Biochemist: Which surface does the binder cover? Our target is the N-terminal domain of a Rhodotorula protein annotated as CST complex subunit Stn1.

Target: MPPGIPAEPARLCLLGSLPPAEVAHPPRVRVVGRIAALLPEVSLAVLVDTTDAAPAAVLIDLSSPVLRGGRAPPRLKDRIMVTGQVTRPIQEPITTPAALQVPLPVPIQRPLDLDTVVQVERFEPCEDLDMEQWRAAVRAVQQQQQQQQRVVHRGGSGSASSH

Starting minibinder: MRLRITFDSPSSEDLDAPDLDDFTVTPEPADNPNIAVLILDSPDGDTYVAVFDADDDDETTTGRLFNTNDDTRSTATVRFTIEELDD

Backbone model:
Amino acid sequence: MPPGIPAEPARLCLLGSLPPAEVAHPPRVRVVGRIAALLPEVSLAVLVDTTDAAPAAVLIDLSSPVLRGGRAPPRLKDRIMVTGQVTRPIQEPITTPAALQVPLPVPIQRPLDLDTVVQVERFEPCEDLDMEQWRAAVRAVQQQQQQQQRVVHRGGSGSASSH
Amino acid sequence: MRLRITFDSPSSEDLDAPDLDDFTVTPEPADNPNIAVLILDSPDGDTYVAVFDADDDDETTTGRLFNTNDDTRSTATVRFTIEELDD
């Protein structure tokens, strides 16, 4: 990809439904959640959406140089909108007990996936954003995309299905 | 049906105030009946999503506008007015 060409627009996503992490062309996403934990020694944080019917948590990586000189780092309990790339973490394990001792404020039924991280390109505060409104917006965009994709898929491959 | 949506300035970032006169507006159902969601498609190919309180009787409401095509100007809290145009 030539330098200077803007990246693909970020996909609006729910924290529980991130696309798979990729290294070569990591998908760009836009997600919303609250900071549930800060791991400053490794520049990581945990972003949660506890208001979803299936609560989810995601690691975010705040180490990118593009974040320097911009906004102050997020604080615990801040609601933020994050734009970033879904990729594998930098392969330095989180080994300090202090980094692992911050309890999540809510029970997350699934363990935090330590092999997936959103590498943050940009974040902004969105404390006044209603999470139900956010989820409605994400669902609307996904429905539109699925409807367009389904039309193409059926037109192209519907007759090729074995029945 | 055509809608005109007029914006006050965004609250915190210098977002474009898009010219919405020519947008195609598609209402989308939400699970919560108190939430209205509009997909706003420009002739230029930009897509915005507007989300606001559906139970306002006023023509003016406060909501959130998301730009789905440009992450550097990604969202704003906006006050907007919605008019149905007769065409």
């Amino acid at each position: 990809m030539p330098p200077g060409i803007p990246a693909e627009p970020a996909r609006l996503c729910l924290l529980g439904s991130l696309p798979p992490a990729e290294v070569a062309h990591p998908p760009r996403v836009r997600v919303v959640g609250r900071i549930a934990a800060l791991l400053p020694e490794v520049s990581l944080a945990v972003l949660v959406d506890t208001t979803d019917a299936a609560p989810a948590a995601v690691l975010i990586d705040l180490s990118s140089p593009v974040l320097r000189g911009g906004r102050a780092p997020p604080r615990l309990k801040d609601r933020i909108m994050v734009t970033g790339q879904v990729t594998r973490p930098i392969q330095e394990p989180i080994t300090t007990p202090a980094a692992l001792q911050v309890p999540l404020p809510v029970p997350i039924q699934r363990p935090l996936d330590l092999d997936t991280v959103v590498q943050v390109e940009r974040f902004e505060p969105c404390e006044d954003l209603d999470m139900e409104q956010w989820r409605a917006a994400v669902r609307a965009v996904q429905q539109q995309q699925q409807q367009q994709q389904r039309v193409v898929h059926r037109g192209g491959s519907g007759s090729a299905s074995s029945h | 049906m055509r809608l005109r949506i007029t914006f006050d300035s965004p609250s915190s970032e210098d977002l474009d105030a898009p010219d919405l006169d020519d947008f195609t507006v598609t209402p989308e159902p939400a699970d919560n009946p108190n939430i209205a969601v509009l997909i706003l498609d420009s002739p230029d190919g930009d897509t915005y999503v507007a989300v606001f309180d559906a139970d306002d009787d006023d023509e003016t409401t406060t909501g959130r506008l998301f730009n789905t095509n440009d992450d550097t100007r990604s969202t704003a809290t906006v006050r907007f007015t919605i008019e149905e145009l007769d065409d």

Structural biologist: The binder's strands lie against the target helix running from Glu132 to Gln144. A binder loop reaches the neighboring target strands, which carry Arg28, Arg30, Met81 and Arg122 through Glu124. Every structure and effect here comes from computational prediction, not measurement.

Biochemist: With that design as the baseline, would phenylalanine in place of the binder's Asp70 improve our hit?

Structural biologist: No, a predicted setback. Asp70 only grazes the target's Arg30. The ring settles against Arg28, but neighboring binder Asp71 loses its contact with Thr83 and its backbone hydrogen bond to Arg122, suggesting that the bulk disturbs the loop.

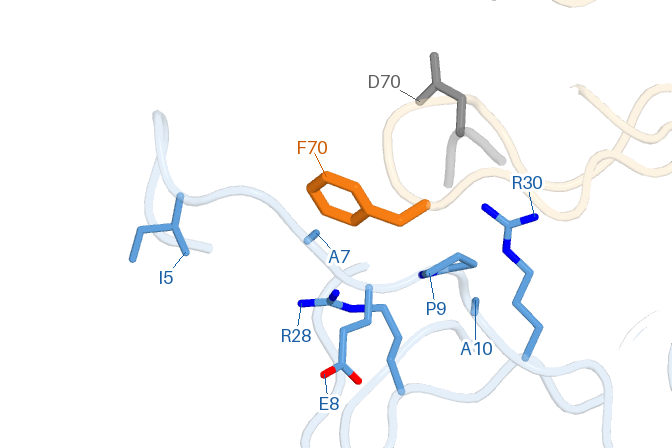
Phenylalanine in place of Asp70 near Arg28 and Arg30, with the old side chain gray, the new one orange and target residues blue. These views use one predicted model apiece and draw its polar contacts as dashes; the text follows the consensus of the predictions, so the two can differ.

Biochemist: Does isoleucine in place of Thr77 compromise binding?

Structural biologist: No, it is predicted to match the baseline. Isoleucine rests against the target's Asp128, which threonine only brushes, but a carboxylate probably offers a hydrocarbon little reward.

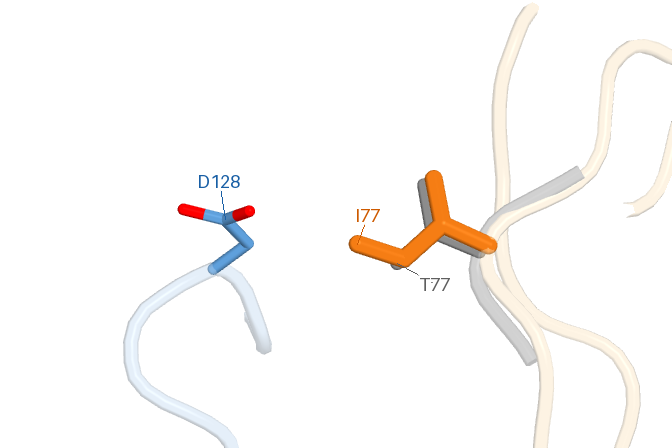
Isoleucine in place of Thr77, beside target Asp128.

Biochemist: What does phenylalanine in place of Asp41 do?

Structural biologist: Computed binding is essentially unchanged. A hydrogen bond to the target's Gln144 gives way to ring packing on the same residue, apparently an even trade.

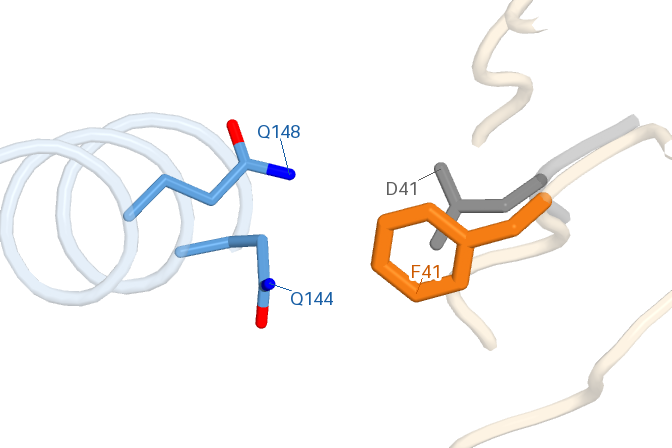
Phenylalanine in place of Asp41, near target Gln144 and Gln148.

Biochemist: Would asparagine in place of Asp71 be an improvement?

Structural biologist: No, the prediction is a step back. Asp71 forms salt bridges with the target's Arg28 and Arg30, touches Ala10 and Thr83, and makes that backbone bond to Arg122. Asparagine keeps only a faint touch on Arg122, and binder Asn32 loses its hydrogen bond to Glu132. With the shape so similar, the missing charge is the likely cause.

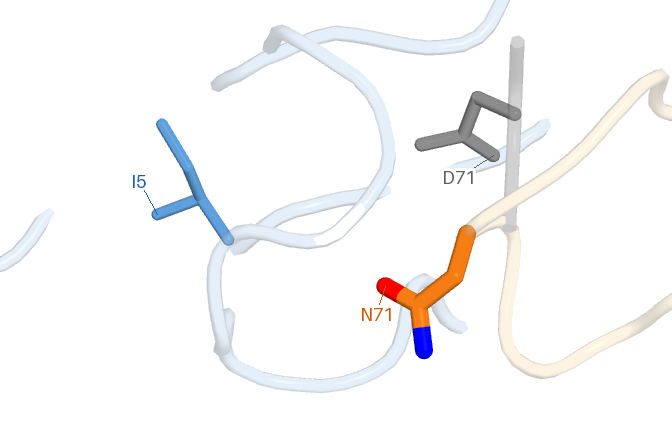
Asparagine in place of Asp71, with target Ile5.

Biochemist: Does isoleucine in place of Glu13 hurt?

Structural biologist: No, predicted binding holds level. Neither side chain makes lasting contact with the target from this loop. Binder Ile39 slips off Gln144, at no evident cost.

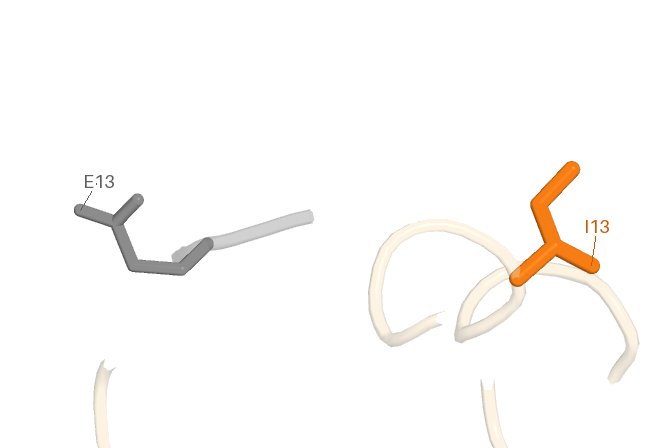
Isoleucine in place of Glu13, with no target residue close enough to show.

Biochemist: What is the consequence of isoleucine in place of Arg64?

Structural biologist: Modelled binding weakens. Arginine pairs with the target's Asp128 and leans on Leu129. Isoleucine keeps Leu129 and adds Gln133 and Trp134, while binder Phe66 trades Trp134 for Leu12 and Val141. The new packing apparently cannot repay the lost salt bridge and the rearrangement.

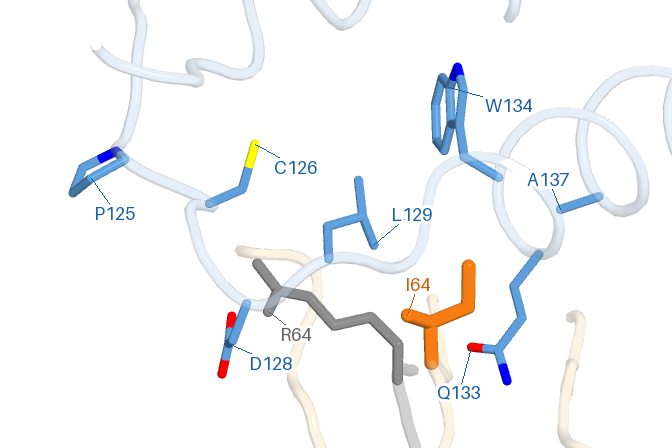
Isoleucine in place of Arg64, among target Asp128, Leu129, Gln133 and Trp134.

Biochemist: Would we gain from phenylalanine in place of Val51?

Structural biologist: No, we lose ground in the prediction. Valine sits against Gln133 and Ala137 of the target helix. The ring also reaches Leu129 and Trp134, but binder Asn32 lets go of Glu132, and binder Glu28 moves from Ala140 to Gln144. I infer that the larger group shifts the binder along the helix.

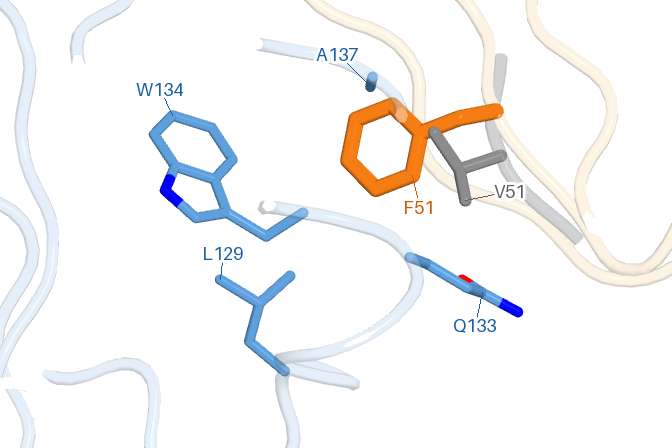
Phenylalanine in place of Val51, facing target Leu129, Gln133, Trp134 and Ala137.

Biochemist: Does proline in place of Glu13 cost anything?

Structural biologist: No, the mutant is expected to bind like the baseline. Proline restricts the backbone, but like glutamate it has no consistent target partner here.

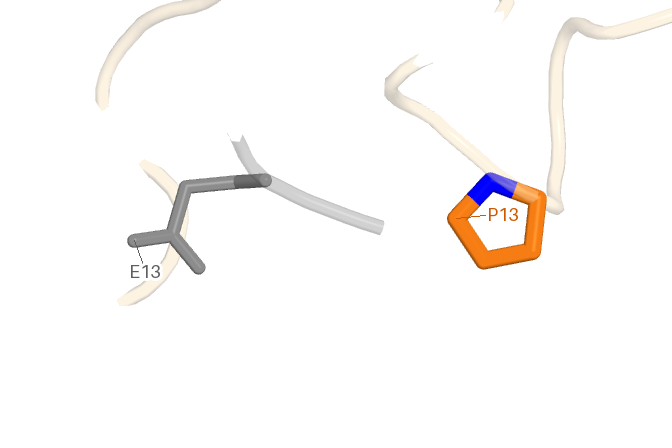
Proline in place of Glu13, with no target residue near enough to draw.

Biochemist: How does tryptophan in place of Val37 affect binding?

Structural biologist: Predicted binding becomes much weaker. Valine lies against the target's Ala136, whereas the mutant cannot be placed reliably on the target. An alanine lets strand and helix approach closely, probably leaving no room for an indole.

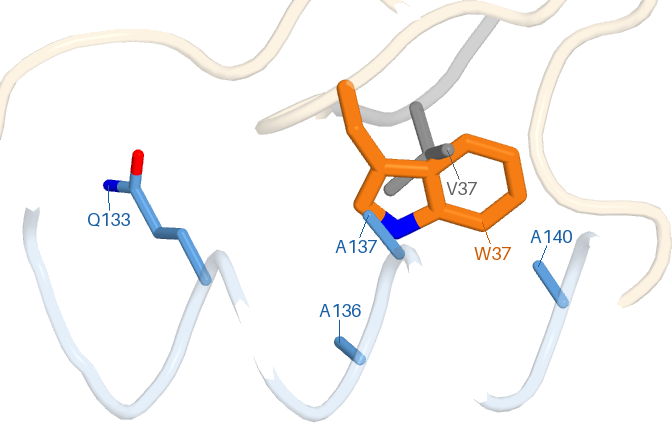
Tryptophan in place of Val37, by target Ala136, Ala137 and Ala140.

Biochemist: Would leucine in place of Asn32 improve on the baseline?

Structural biologist: No, it is a computed setback. Leucine still touches the target's Glu132 but cannot hydrogen bond to it as asparagine does. Binder Asp14 also ends up near the like-charged Glu124. Either change could contribute.

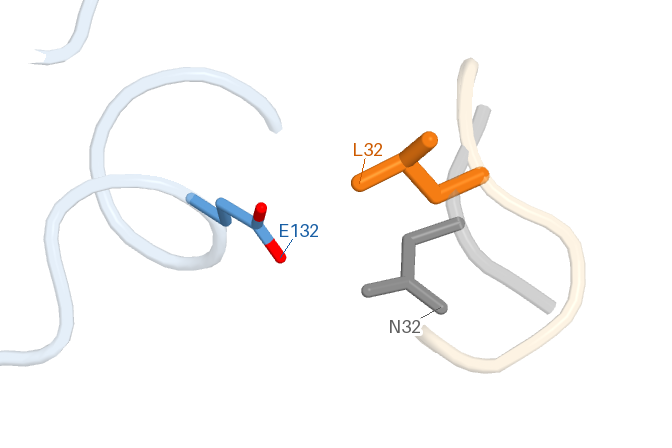
Leucine in place of Asn32, beside target Glu132.

Biochemist: Does leucine in place of Val51 compromise binding?

Structural biologist: Yes, severely, by prediction. Valine's fit against the target's Gln133 and Ala137 gives way to an uncertain binding arrangement. This strand position may need a short, beta-branched residue, though the contacts don't explain why leucine fares worse than the larger phenylalanine.

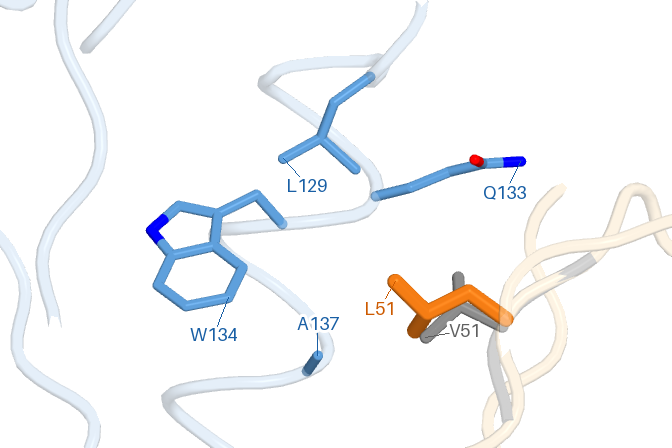
Leucine in place of Val51, near target Leu129, Gln133, Trp134 and Ala137.

Biochemist: What follows from aspartate in place of Glu13?

Structural biologist: No appreciable change in expected binding. The shorter acid also stays clear of the target, consistent with this position tolerating such different residues.

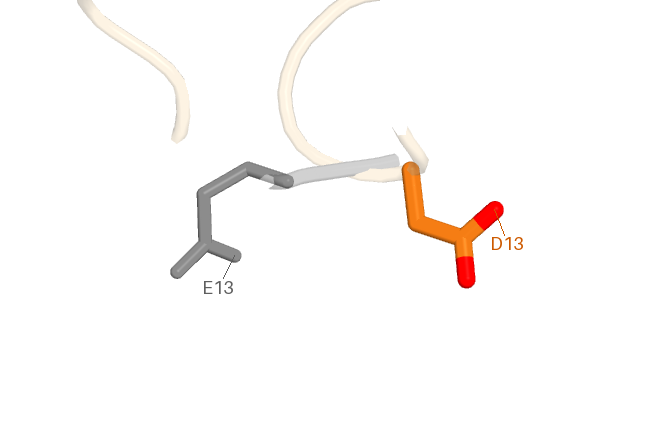
Aspartate in place of Glu13, with no target residue within drawing range.

Biochemist: Would methionine in place of Ser74 improve our hit?

Structural biologist: Yes, a large predicted improvement, and this mutant becomes the baseline. Serine offers just a hydrogen bond to the target's Glu124. Methionine spreads across Arg30, Met81, Arg122, Phe123 and Glu124, and makes a backbone hydrogen bond to Glu124. Its flexible, nonpolar chain probably fills space that serine leaves empty, nestling against Met81, Phe123 and the hydrocarbon stems of the charged residues. That evidently outweighs binder Asn32 no longer packing against Glu132.

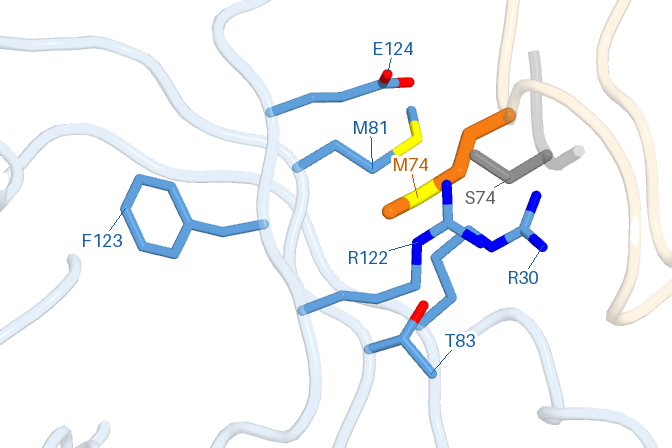
Methionine in place of Ser74, among target Arg30, Met81, Arg122, Phe123 and Glu124.

Biochemist: On that baseline, does threonine in place of Val51 do harm?

Structural biologist: No, it improves predicted binding, so the baseline now carries Thr51 with Met74. Threonine preserves valine's contacts with the target's Gln133 and Ala137 and adds a hydrogen bond to Gln133. Binder Asp31 also gains a salt bridge to Arg139. Unlike leucine or phenylalanine, threonine keeps valine's shape, which probably lets it add a polar partner without crowding.

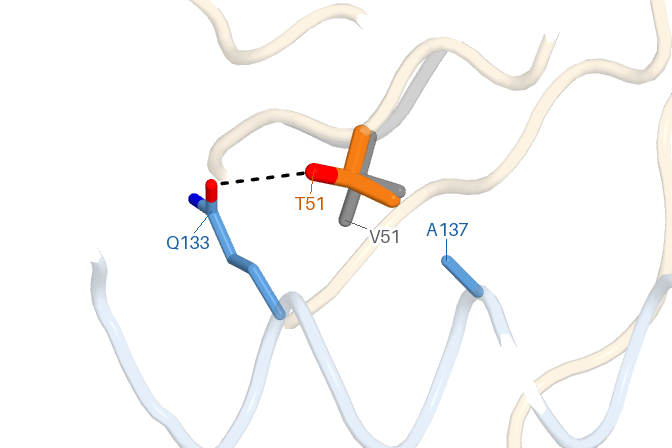
Threonine in place of Val51, against target Gln133 and Ala137.

Biochemist: What does proline in place of Arg73 do to binding?

Structural biologist: It weakens it, in the model. The swap removes a positive charge near the target's Arg71, but proline scarcely reaches Glu124, and binder Asp31 loses its salt bridge to Arg139. Constraining the backbone beside Met74 may cost more than relieving the repulsion gains.

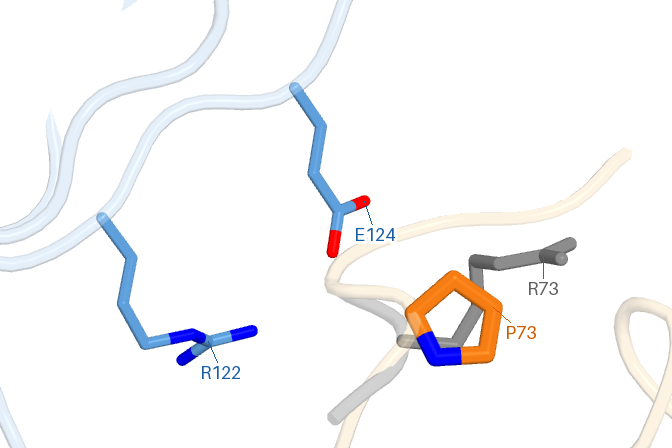
Proline in place of Arg73, near target Arg122 and Glu124.

Biochemist: Would proline in place of Thr72 help?

Structural biologist: No, it is a major predicted setback. Thr72's backbone hydrogen bond to the target's Arg122 disappears, as do those from binder Asp71 to Arg122 and Met74 to Glu124. Proline lacks an amide hydrogen and limits backbone angles, so it probably pulls this whole stretch off the target strand. Gains elsewhere, between binder Asn32 and Glu132 and binder Val49 and Val141, don't compensate.

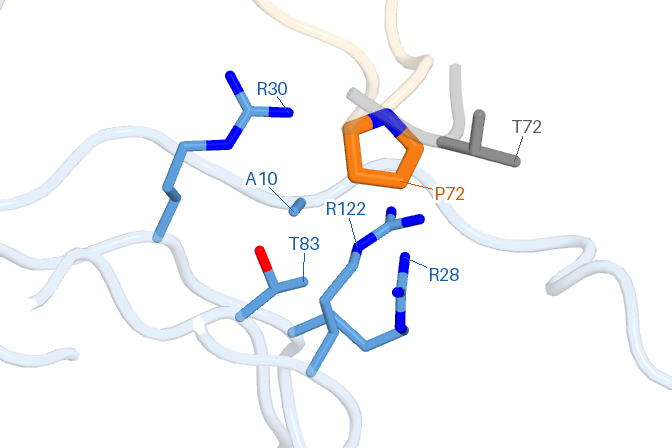
Proline in place of Thr72, near target Arg28, Arg30 and Arg122.

Biochemist: Does serine in place of Met74 compromise binding, with Thr51 present?

Structural biologist: Yes, computed binding falls sharply. Serine hydrogen bonds to the target's Glu124 but gives up Arg30, Met81, Arg122 and Phe123. Binder Phe66 also leaves Met81, and Asp31 loses Arg139. Hydrogen bonds gained by binder Asn32 and Asp71 don't rescue it, which supports methionine's packing as the source of its benefit.

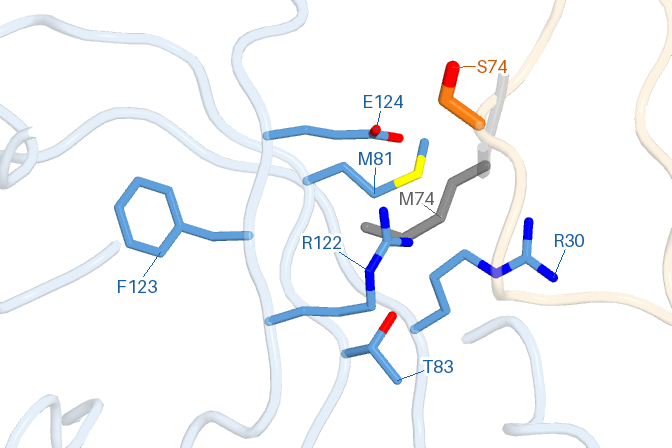
Serine in place of Met74, by target Arg30, Met81, Arg122, Phe123 and Glu124.

Biochemist: Which design comes out best overall?

Structural biologist: The one with methionine in place of Ser74 and threonine in place of Val51. It is predicted to bind far better than the start, with a confidently modelled interface.

Final design: MRLRITFDSPSSEDLDAPDLDDFTVTPEPADNPNIAVLILDSPDGDTYVATFDADDDDETTTGRLFNTNDDTRMTATVRFTIEELDD

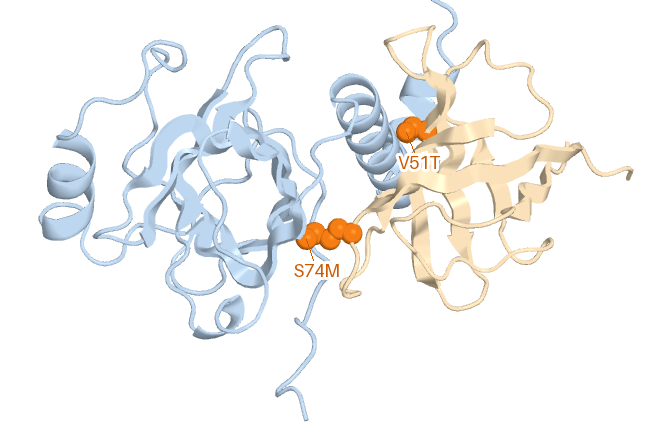
The final complex, with the target pale blue, the binder pale orange and the changed side chains, Thr51 and Met74, as orange spheres.

Biochemist: So what does this target want from a binder?

Structural biologist: Along the helix, the predictions favor compact side chains: binder Val37 against Ala136, and Thr51 against Ala137 with a hydrogen bond to Gln133. Binder Ile35, Ile39 and Val49 extend that packing, and Phe66 covers Met81, Leu129 and Trp134, though no swap tests those positions. On the target strands, they favor a long, nonpolar methionine at binder position 74, in a loop free to make backbone bonds to Arg122 and Glu124.

They also favor keeping binder Asn32, Arg64, Asp70 and Asp71, with the caveat that the polar contacts vary: in the final model, Asp70 pairs with Arg28, while the starting salt bridges of Arg64 and Asp71 and the Asn32 bond are absent. Binder positions 13, 41 and 77 tolerate the swaps tried. The changes to avoid, by prediction, are bulk at 37, 51 or 70, loss of charge at 64 or 71, proline at 72 or 73, and a short serine at 74.